# Substitutions in an antibody Fv against a bacterial SH3 protein

## The starting design

The target is an SH3 ligand-binding protein from Enterobacterales, possibly one domain of a larger protein.

Target sequence: MAWCKAVLSPASVTHDYTSAYPDPIAVSKGERVLISHCDLQWRGWVWVTLASGKSGWAPQQLFSALSSHEGLCREDYCAHELTVRTGETLTILNALNGWYYAQKADGERGWLPQECATLL

Starting Fv: VH: QVQLVQSGAEVKKPGASVKVSCRASGYTFVLYGMSWVRQAPGQGLEWMGWIRTSRGETDYSQKLQGRVTMTTDTSTNTVYMELRTLQSDDTAVYYCARTPGLSPGSAYYNYKDVWGQGTTVTVSS VL: DVVMTQSPLSLPVTLGQPASISCRSSQSVGYYNGPIFLNWFQQGPGQSPRRLIYKASDRDSGVPDRFSGSGSGTDFTLKISRVEAEDVGVYYCMQLFKLPRTFGGGTKVEIK

A model of the two together, with the target as the first chain:
Amino acid sequence: MAWCKAVLSPASVTHDYTSAYPDPIAVSKGERVLISHCDLQWRGWVWVTLASGKSGWAPQQLFSALSSHEGLCREDYCAHELTVRTGETLTILNALNGWYYAQKADGERGWLPQECATLL
Amino acid sequence: QVQLVQSGAEVKKPGASVKVSCRASGYTFVLYGMSWVRQAPGQGLEWMGWIRTSRGETDYSQKLQGRVTMTTDTSTNTVYMELRTLQSDDTAVYYCARTPGLSPGSAYYNYKDVWGQGTTVTVSS
Amino acid sequence: DVVMTQSPLSLPVTLGQPASISCRSSQSVGYYNGPIFLNWFQQGPGQSPRRLIYKASDRDSGVPDRFSGSGSGTDFTLKISRVEAEDVGVYYCMQLFKLPRTFGGGTKVEIK
């Protein structure tokens, strides 16, 4: 992911984390989205609304601005979060905005807070 | 179980400072933020500000900006709220309450409401 | 700041009768087609506040189903279908969409 810092490192889960996102959005490269600016954007996540009407959080860095409220998606993105348990080993692929994008041993990929894992 | 335990009541003179502690247990401290809310006698609730415990980032109400400082100690899972230059209208019960801390999205949907028992601060000459 | 206006300020109710509390925000408290950042709290005499409703309409765990929330945009309502003696206290709406987070002025529910 060109918009994320590459890590490519094993990590150990240090805190349990349960996915909070039952129906994560997915955004395709080239897709136009509405971006709602938020006073909480200091974390780098913005609320986006797809043409389908589905909405969710996405990294601000994912989008090229088309206007103050519209962005063009630069790469494929899925908001899926991992559920992990302490002691589990992950492969960290990328880091962005205080989160890791990681892969579990079974091949499942998703986001988790950086506070929940330590690079090995 | 998830619990927030606050420090005991305080009596202060005008111009002094007060530092109230809020110790958390039963959950992963760094994954949540902490808000402080106060309630003057016979009055409603007033949001004072919040702190993201993992990074120490804060936002304070404009009314209290410059007089309030919130800090954390992740080794003891404790948040502190210090209010300086106290005046009589700062007399209130001060509550800590667990809030989303990592991002507006994921933590917002899955956090459980938890409040401390309250700390009475009385400012009198 | 987003101003939250509650009415009525005082609501005397006969046991077993319904109660309705209004909350109006000075602006929308949610994203287009997104979550509504509006909570309802209950504070019994001498107690800490307790969240009853989040996202305008979702009951918190352990909250009796006689409590319901509704509304969108800027107009929100908390209803108690049948008031019980334990429901005495002050009810607050709160928005958490914009900083600073702001509460309504409160509605005191009491048994007449």

Residues are numbered sequentially along each chain. All structures and outcomes here come from computation, not measurement.

Heavy-chain CDR-H1 and CDR-H2 reach the target's short helix around E115, while CDR-H3 rests against target Y21 and W57. Light-chain CDR-L1 lies across the strands bearing target S36, W47 and W57, and CDR-L3 meets target L40. Each variant is built from, and compared with, the best design so far, called the working design.

## Light-chain L99V

Light-chain L99, in CDR-L3, rests against target L40. If valine is introduced, the predicted verdict for binding is no real change, and leucine stays. The shorter side chain only grazes target D39, while heavy-chain R52 gains a salt bridge to target E115. The L40 contact seems dispensable here.

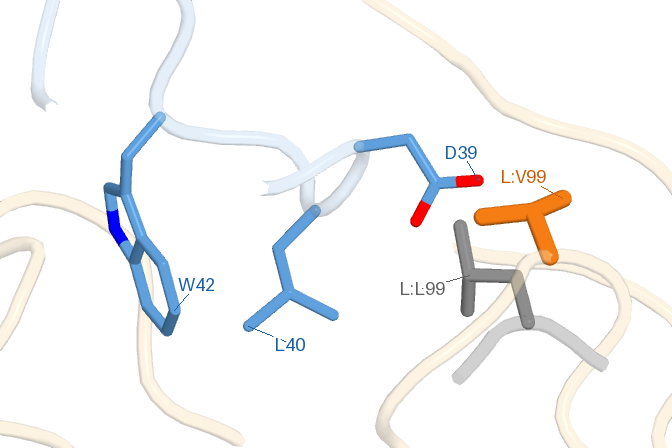
Light-chain L99V near target D39, L40 and W42, with the old side chain gray, the new one orange and target residues blue. Each close-up shows one of several predicted models, with close polar atoms joined by dashes; the description keeps to bonds found in a majority of the models.

## Heavy-chain G105R / light-chain Y31Q

Heavy-chain G105, in CDR-H3, just brushes target W57. Light-chain Y31, in CDR-L1, lies against target S36, C38, W47 and W57. Carrying both substitutions, the modelled complex appears more stable, and this becomes the working design.

The arginine settles among target Y21, W45 and W57, forms a salt bridge with E81, and hydrogen-bonds to Y77 and the A79 backbone. The glutamine gives up the tryptophans but bonds to the target's H37 backbone. An aromatic pocket with an acidic edge suits arginine's flat, cationic group, which plausibly explains the gain, although the two substitutions are not separated.

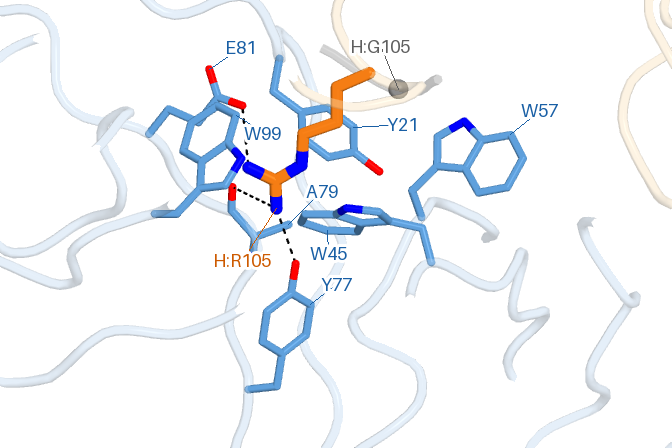
Heavy-chain G105R with target Y21, W45, W57, Y77, A79, E81 and W99.

## Heavy-chain R105D / light-chain Q31Y

Heavy-chain R105 occupies that pocket, and light-chain Q31 meets target S36 and H37. For aspartate and tyrosine in their places, predicted binding is lower, and neither is kept. The tyrosine regains target W47 and W57. The aspartate hydrogen-bonds to target W57 but loses W45, Y77, A79 and E81. A short, negative side chain probably fits poorly beside E81, though the tyrosine may also contribute.

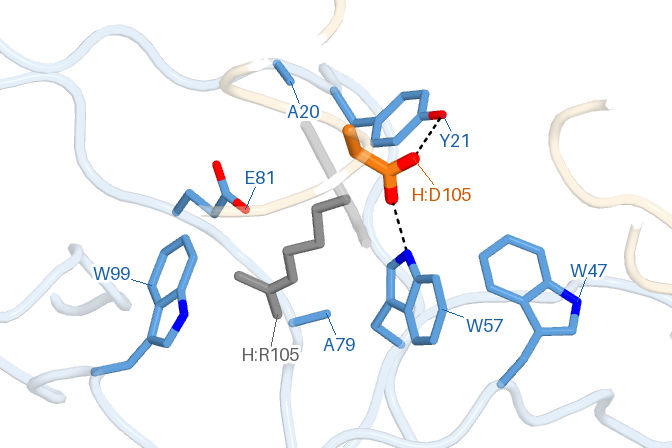
Heavy-chain R105D with target Y21, W57, A79 and E81 among the residues drawn.

## Heavy-chain V30I

Heavy-chain V30, in CDR-H1, touches target E115. With isoleucine introduced, the expected verdict is no change, so valine remains. The extra carbon reaches target H15, but heavy-chain R105 loses W57 and light-chain Q31 loosens against H37. Gains and losses may simply cancel.

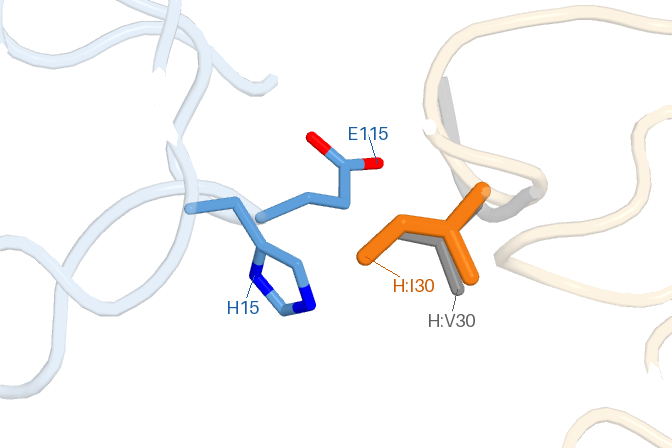
Heavy-chain V30I with target H15 and E115.

## Heavy-chain D59S

Heavy-chain D59, in CDR-H2, forms a salt bridge with target R43. Carrying serine, the computed complex appears about as stable as the working design, which is retained. Serine makes no lasting target contact. The bridge apparently adds little, as is common when water competes for both charges.

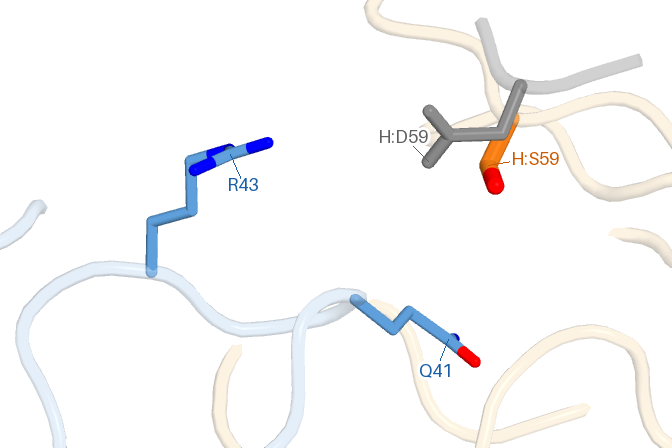
Heavy-chain D59S with target Q41 and R43.

## Light-chain F97N

Light-chain F97, in CDR-L3, skims target D39 and L40. For asparagine, predicted binding is steady, and the substitution is set aside. Only a faint contact with D39 remains, suggesting that the ring contributes little in this pose.

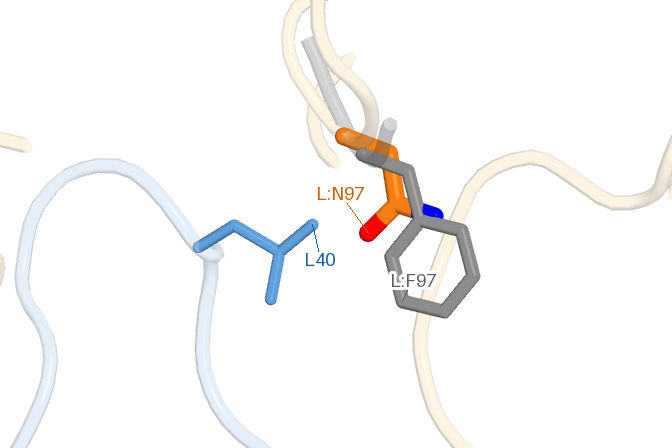
Light-chain F97N with target L40.

## Heavy-chain R52H/S103D

Heavy-chain R52, in CDR-H2, lightly touches target E115, while S103, in CDR-H3, nestles against target W45 and W99. If both substitutions are introduced, the predicted verdict is impairment, and the pair is dropped.

Histidine stays marginal at E115. Aspartate hydrogen-bonds to target W99 but leaves W45, and nearby heavy-chain P100 and L102 lose target W42 and P113. A charge among tryptophans may unsettle CDR-H3, but removing arginine from the vicinity of E115 could also matter.

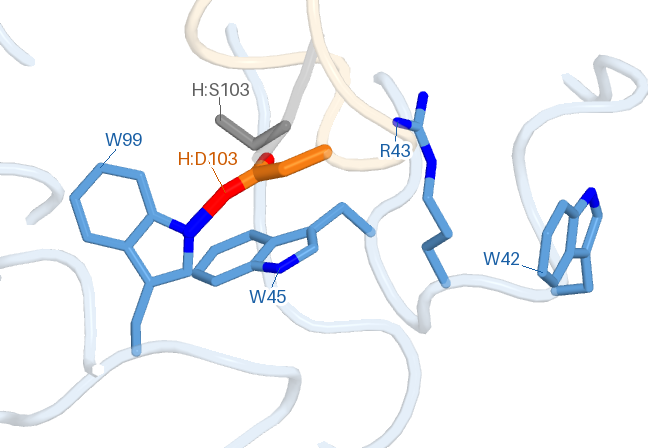
Heavy-chain S103D with target W42, R43, W45 and W99.

## Light-chain N33I

Light-chain N33, in CDR-L1, has only glancing contact with target L34, W47 and T49. Carrying isoleucine, the modelled complex appears no more or less stable, and asparagine stays. Isoleucine fits against L34 and T49 and makes a backbone hydrogen bond with target S36, but neighbouring light-chain Y32 loses its own bond to S36. The loop seems to trade contacts evenly.

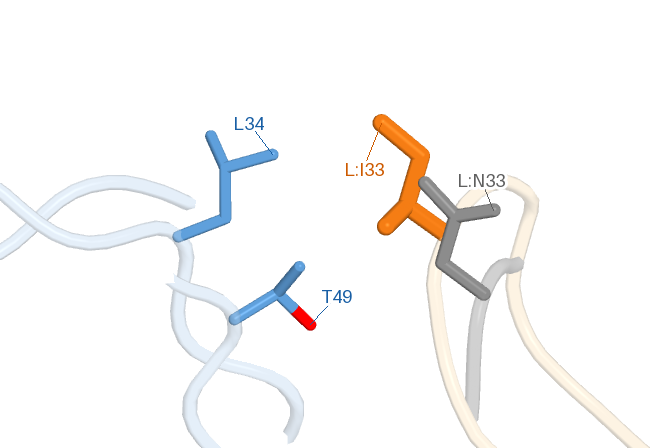
Light-chain N33I with target L34 and T49.

## Light-chain F37V

Light-chain F37, in CDR-L1, presses against target L40 and W57. For valine, predicted binding is higher, and this variant becomes the working design.

Valine itself has no persistent target contact. Instead, light-chain P35 and F97 reach target H37, and light-chain L99 reaches L40. Some contacts go, including those of heavy-chain Y109 with target Y21 and P22. Removing the bulky ring may let the surrounding light-chain loops seat better.

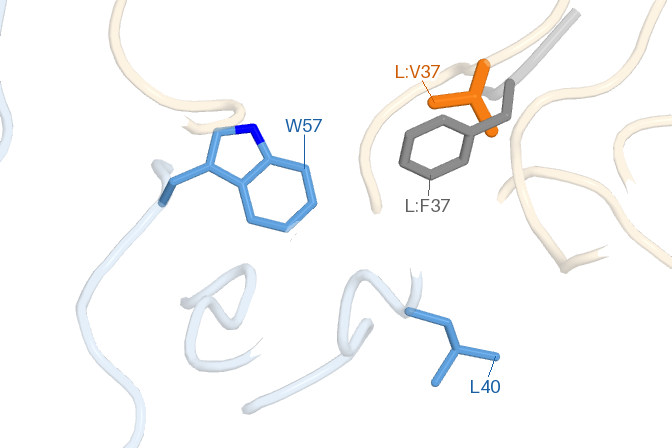
Light-chain F37V with target L40 and W57.

## Light-chain L99K

Light-chain L99 now leans on target L40 and Q41. If lysine is introduced, binding is expected to suffer, so leucine stays. Lysine merely grazes target D39, forming no salt bridge, and light-chain R101 loosens against Q41. Since valine was tolerated earlier, the trouble may be lysine's charge or length more than the lost L40 contact, although the background has changed.

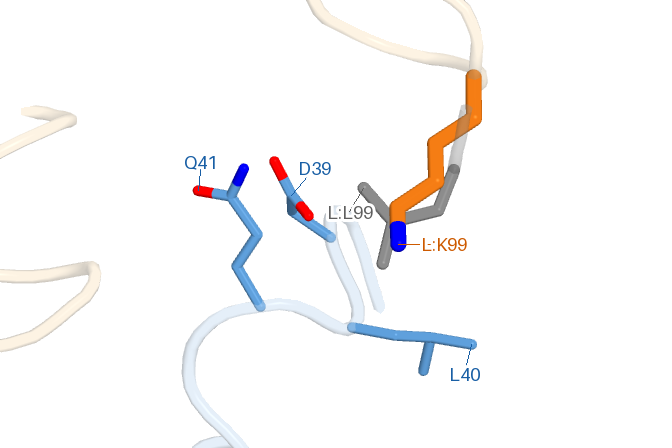
Light-chain L99K with target D39, L40 and Q41.

## Light-chain Y32L

Light-chain Y32, in CDR-L1, hydrogen-bonds to target H69. Carrying leucine, the computed complex appears about equally stable, and tyrosine is retained. Leucine cannot make that bond and only brushes target S36, so the link to H69 looks optional.

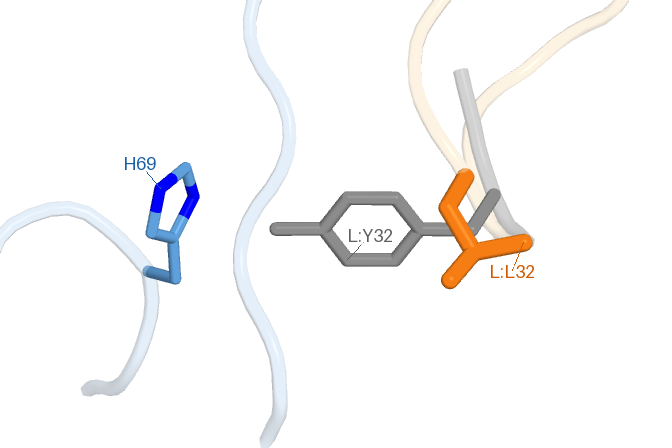
Light-chain Y32L with target H69.

## Light-chain P35T

Light-chain P35, in CDR-L1, sits against target H37, W47 and W57. For threonine, predicted binding is far lower, and proline stays. Only a slight contact with W47 survives, and light-chain F97 also loses H37. Proline's ring stacks well on aromatic faces and restricts the backbone, so threonine probably sacrifices both fit and loop shape.

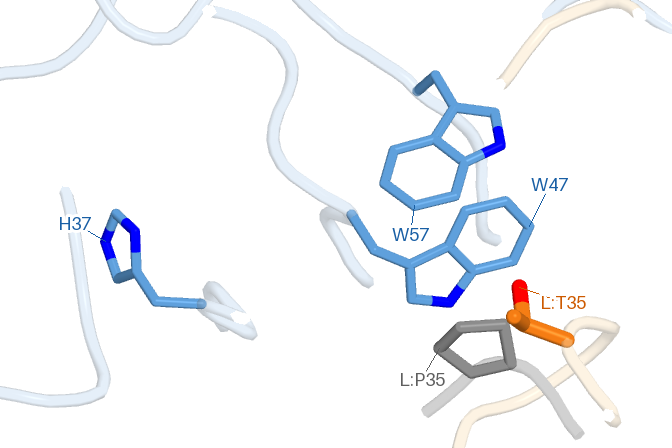
Light-chain P35T with target H37, W47 and W57.

## Heavy-chain D59S / light-chain R101I

Heavy-chain D59 pairs with target R43. Light-chain R101, in CDR-L3, forms a salt bridge with target D39 and a hydrogen bond with Q41. With both replaced, the predicted verdict is impairment, and the working design stands.

Neither new residue holds a target contact, and light-chain P35 and F97 lose H37. D59S alone was neutral in an earlier background, so suspicion falls on R101I, whose nonpolar side chain cannot satisfy D39 or Q41.

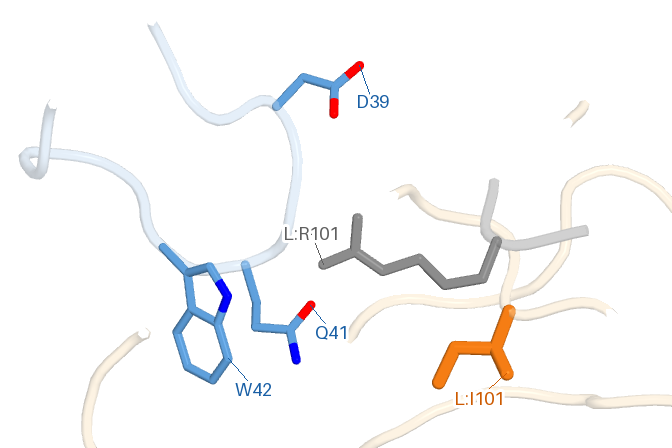
Light-chain R101I with target D39, Q41 and W42.

## Light-chain Y32D

Light-chain Y32 still bonds to target H69. Carrying aspartate, the modelled complex appears as stable as before, and the substitution is not adopted. Aspartate finds no regular partner. Since nonpolar and acidic replacements both prove neutral, this side chain seems to matter little in the current pose.

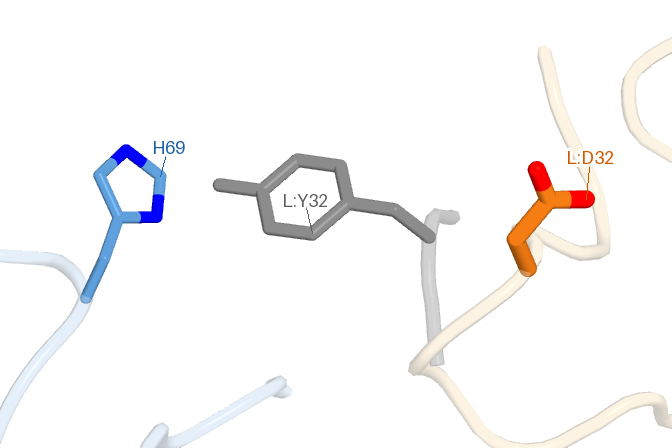
Light-chain Y32D with target H69.

## Light-chain Q31Y

Light-chain Q31 now makes only faint contact with target S36. For tyrosine, predicted binding is higher, and the substitution is carried forward.

The ring lies against target H37, W47 and W57, apparently covering aromatic surface that glutamine left unused. CDR-L1 rearranges: Y32 gains target L34, T49 and a backbone hydrogen bond with W47, while P35 keeps only W47. This result also suggests that aspartate caused the loss in R105D/Q31Y, although that variant still had light-chain F37.

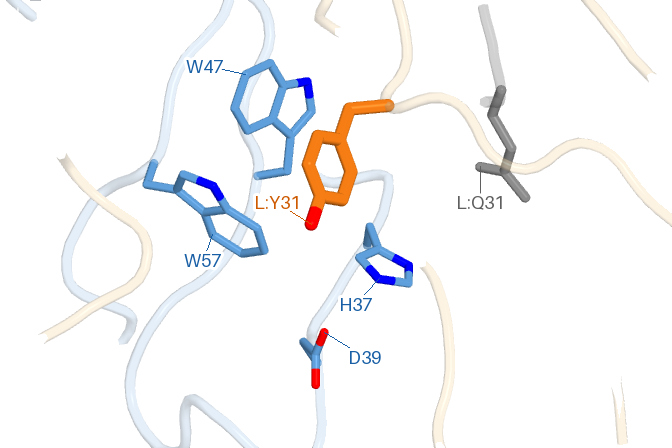
Light-chain Q31Y with target H37, D39, W47 and W57, the old binder overlaid on the new pose.

## The final design

This last variant is the best overall, with a confidently modelled interface and predicted binding far better than at the start. With light-chain Y31 restored, the net substitutions are heavy-chain G105R and light-chain F37V.

Final Fv: VH: QVQLVQSGAEVKKPGASVKVSCRASGYTFVLYGMSWVRQAPGQGLEWMGWIRTSRGETDYSQKLQGRVTMTTDTSTNTVYMELRTLQSDDTAVYYCARTPGLSPRSAYYNYKDVWGQGTTVTVSS VL: DVVMTQSPLSLPVTLGQPASISCRSSQSVGYYNGPIVLNWFQQGPGQSPRRLIYKASDRDSGVPDRFSGSGSGTDFTLKISRVEAEDVGVYYCMQLFKLPRTFGGGTKVEIK

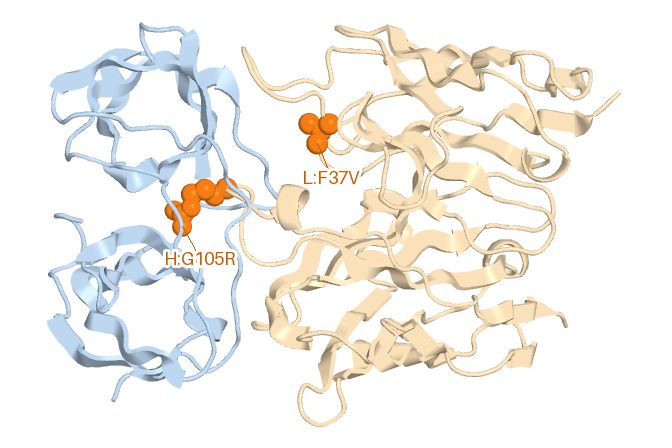
The final complex, with the target pale blue, the binder pale orange and side chains that differ from the start as orange spheres.

## What the target wants

The predictions favor a long, cationic side chain at heavy-chain 105, lying among target Y21, W45 and W99 and pairing with E81. On the aromatic patch formed by target H37, W47 and W57, they favor tyrosine at light-chain 31 and, most strongly, proline at 35, with the smaller valine replacing phenylalanine at 37. Along the target's D39–Q41 loop, they favor a nonpolar residue at light-chain 99 and probably arginine at 101.

Heavy-chain 30 and 59 and light-chain 32, 33 and 97 tolerate the replacements tried, without predicted benefit. The changes to avoid are threonine at light-chain 35, lysine at light-chain 99 and, on the less direct evidence of paired substitutions, aspartate at heavy-chain 105, heavy-chain R52H/S103D and loss of light-chain R101.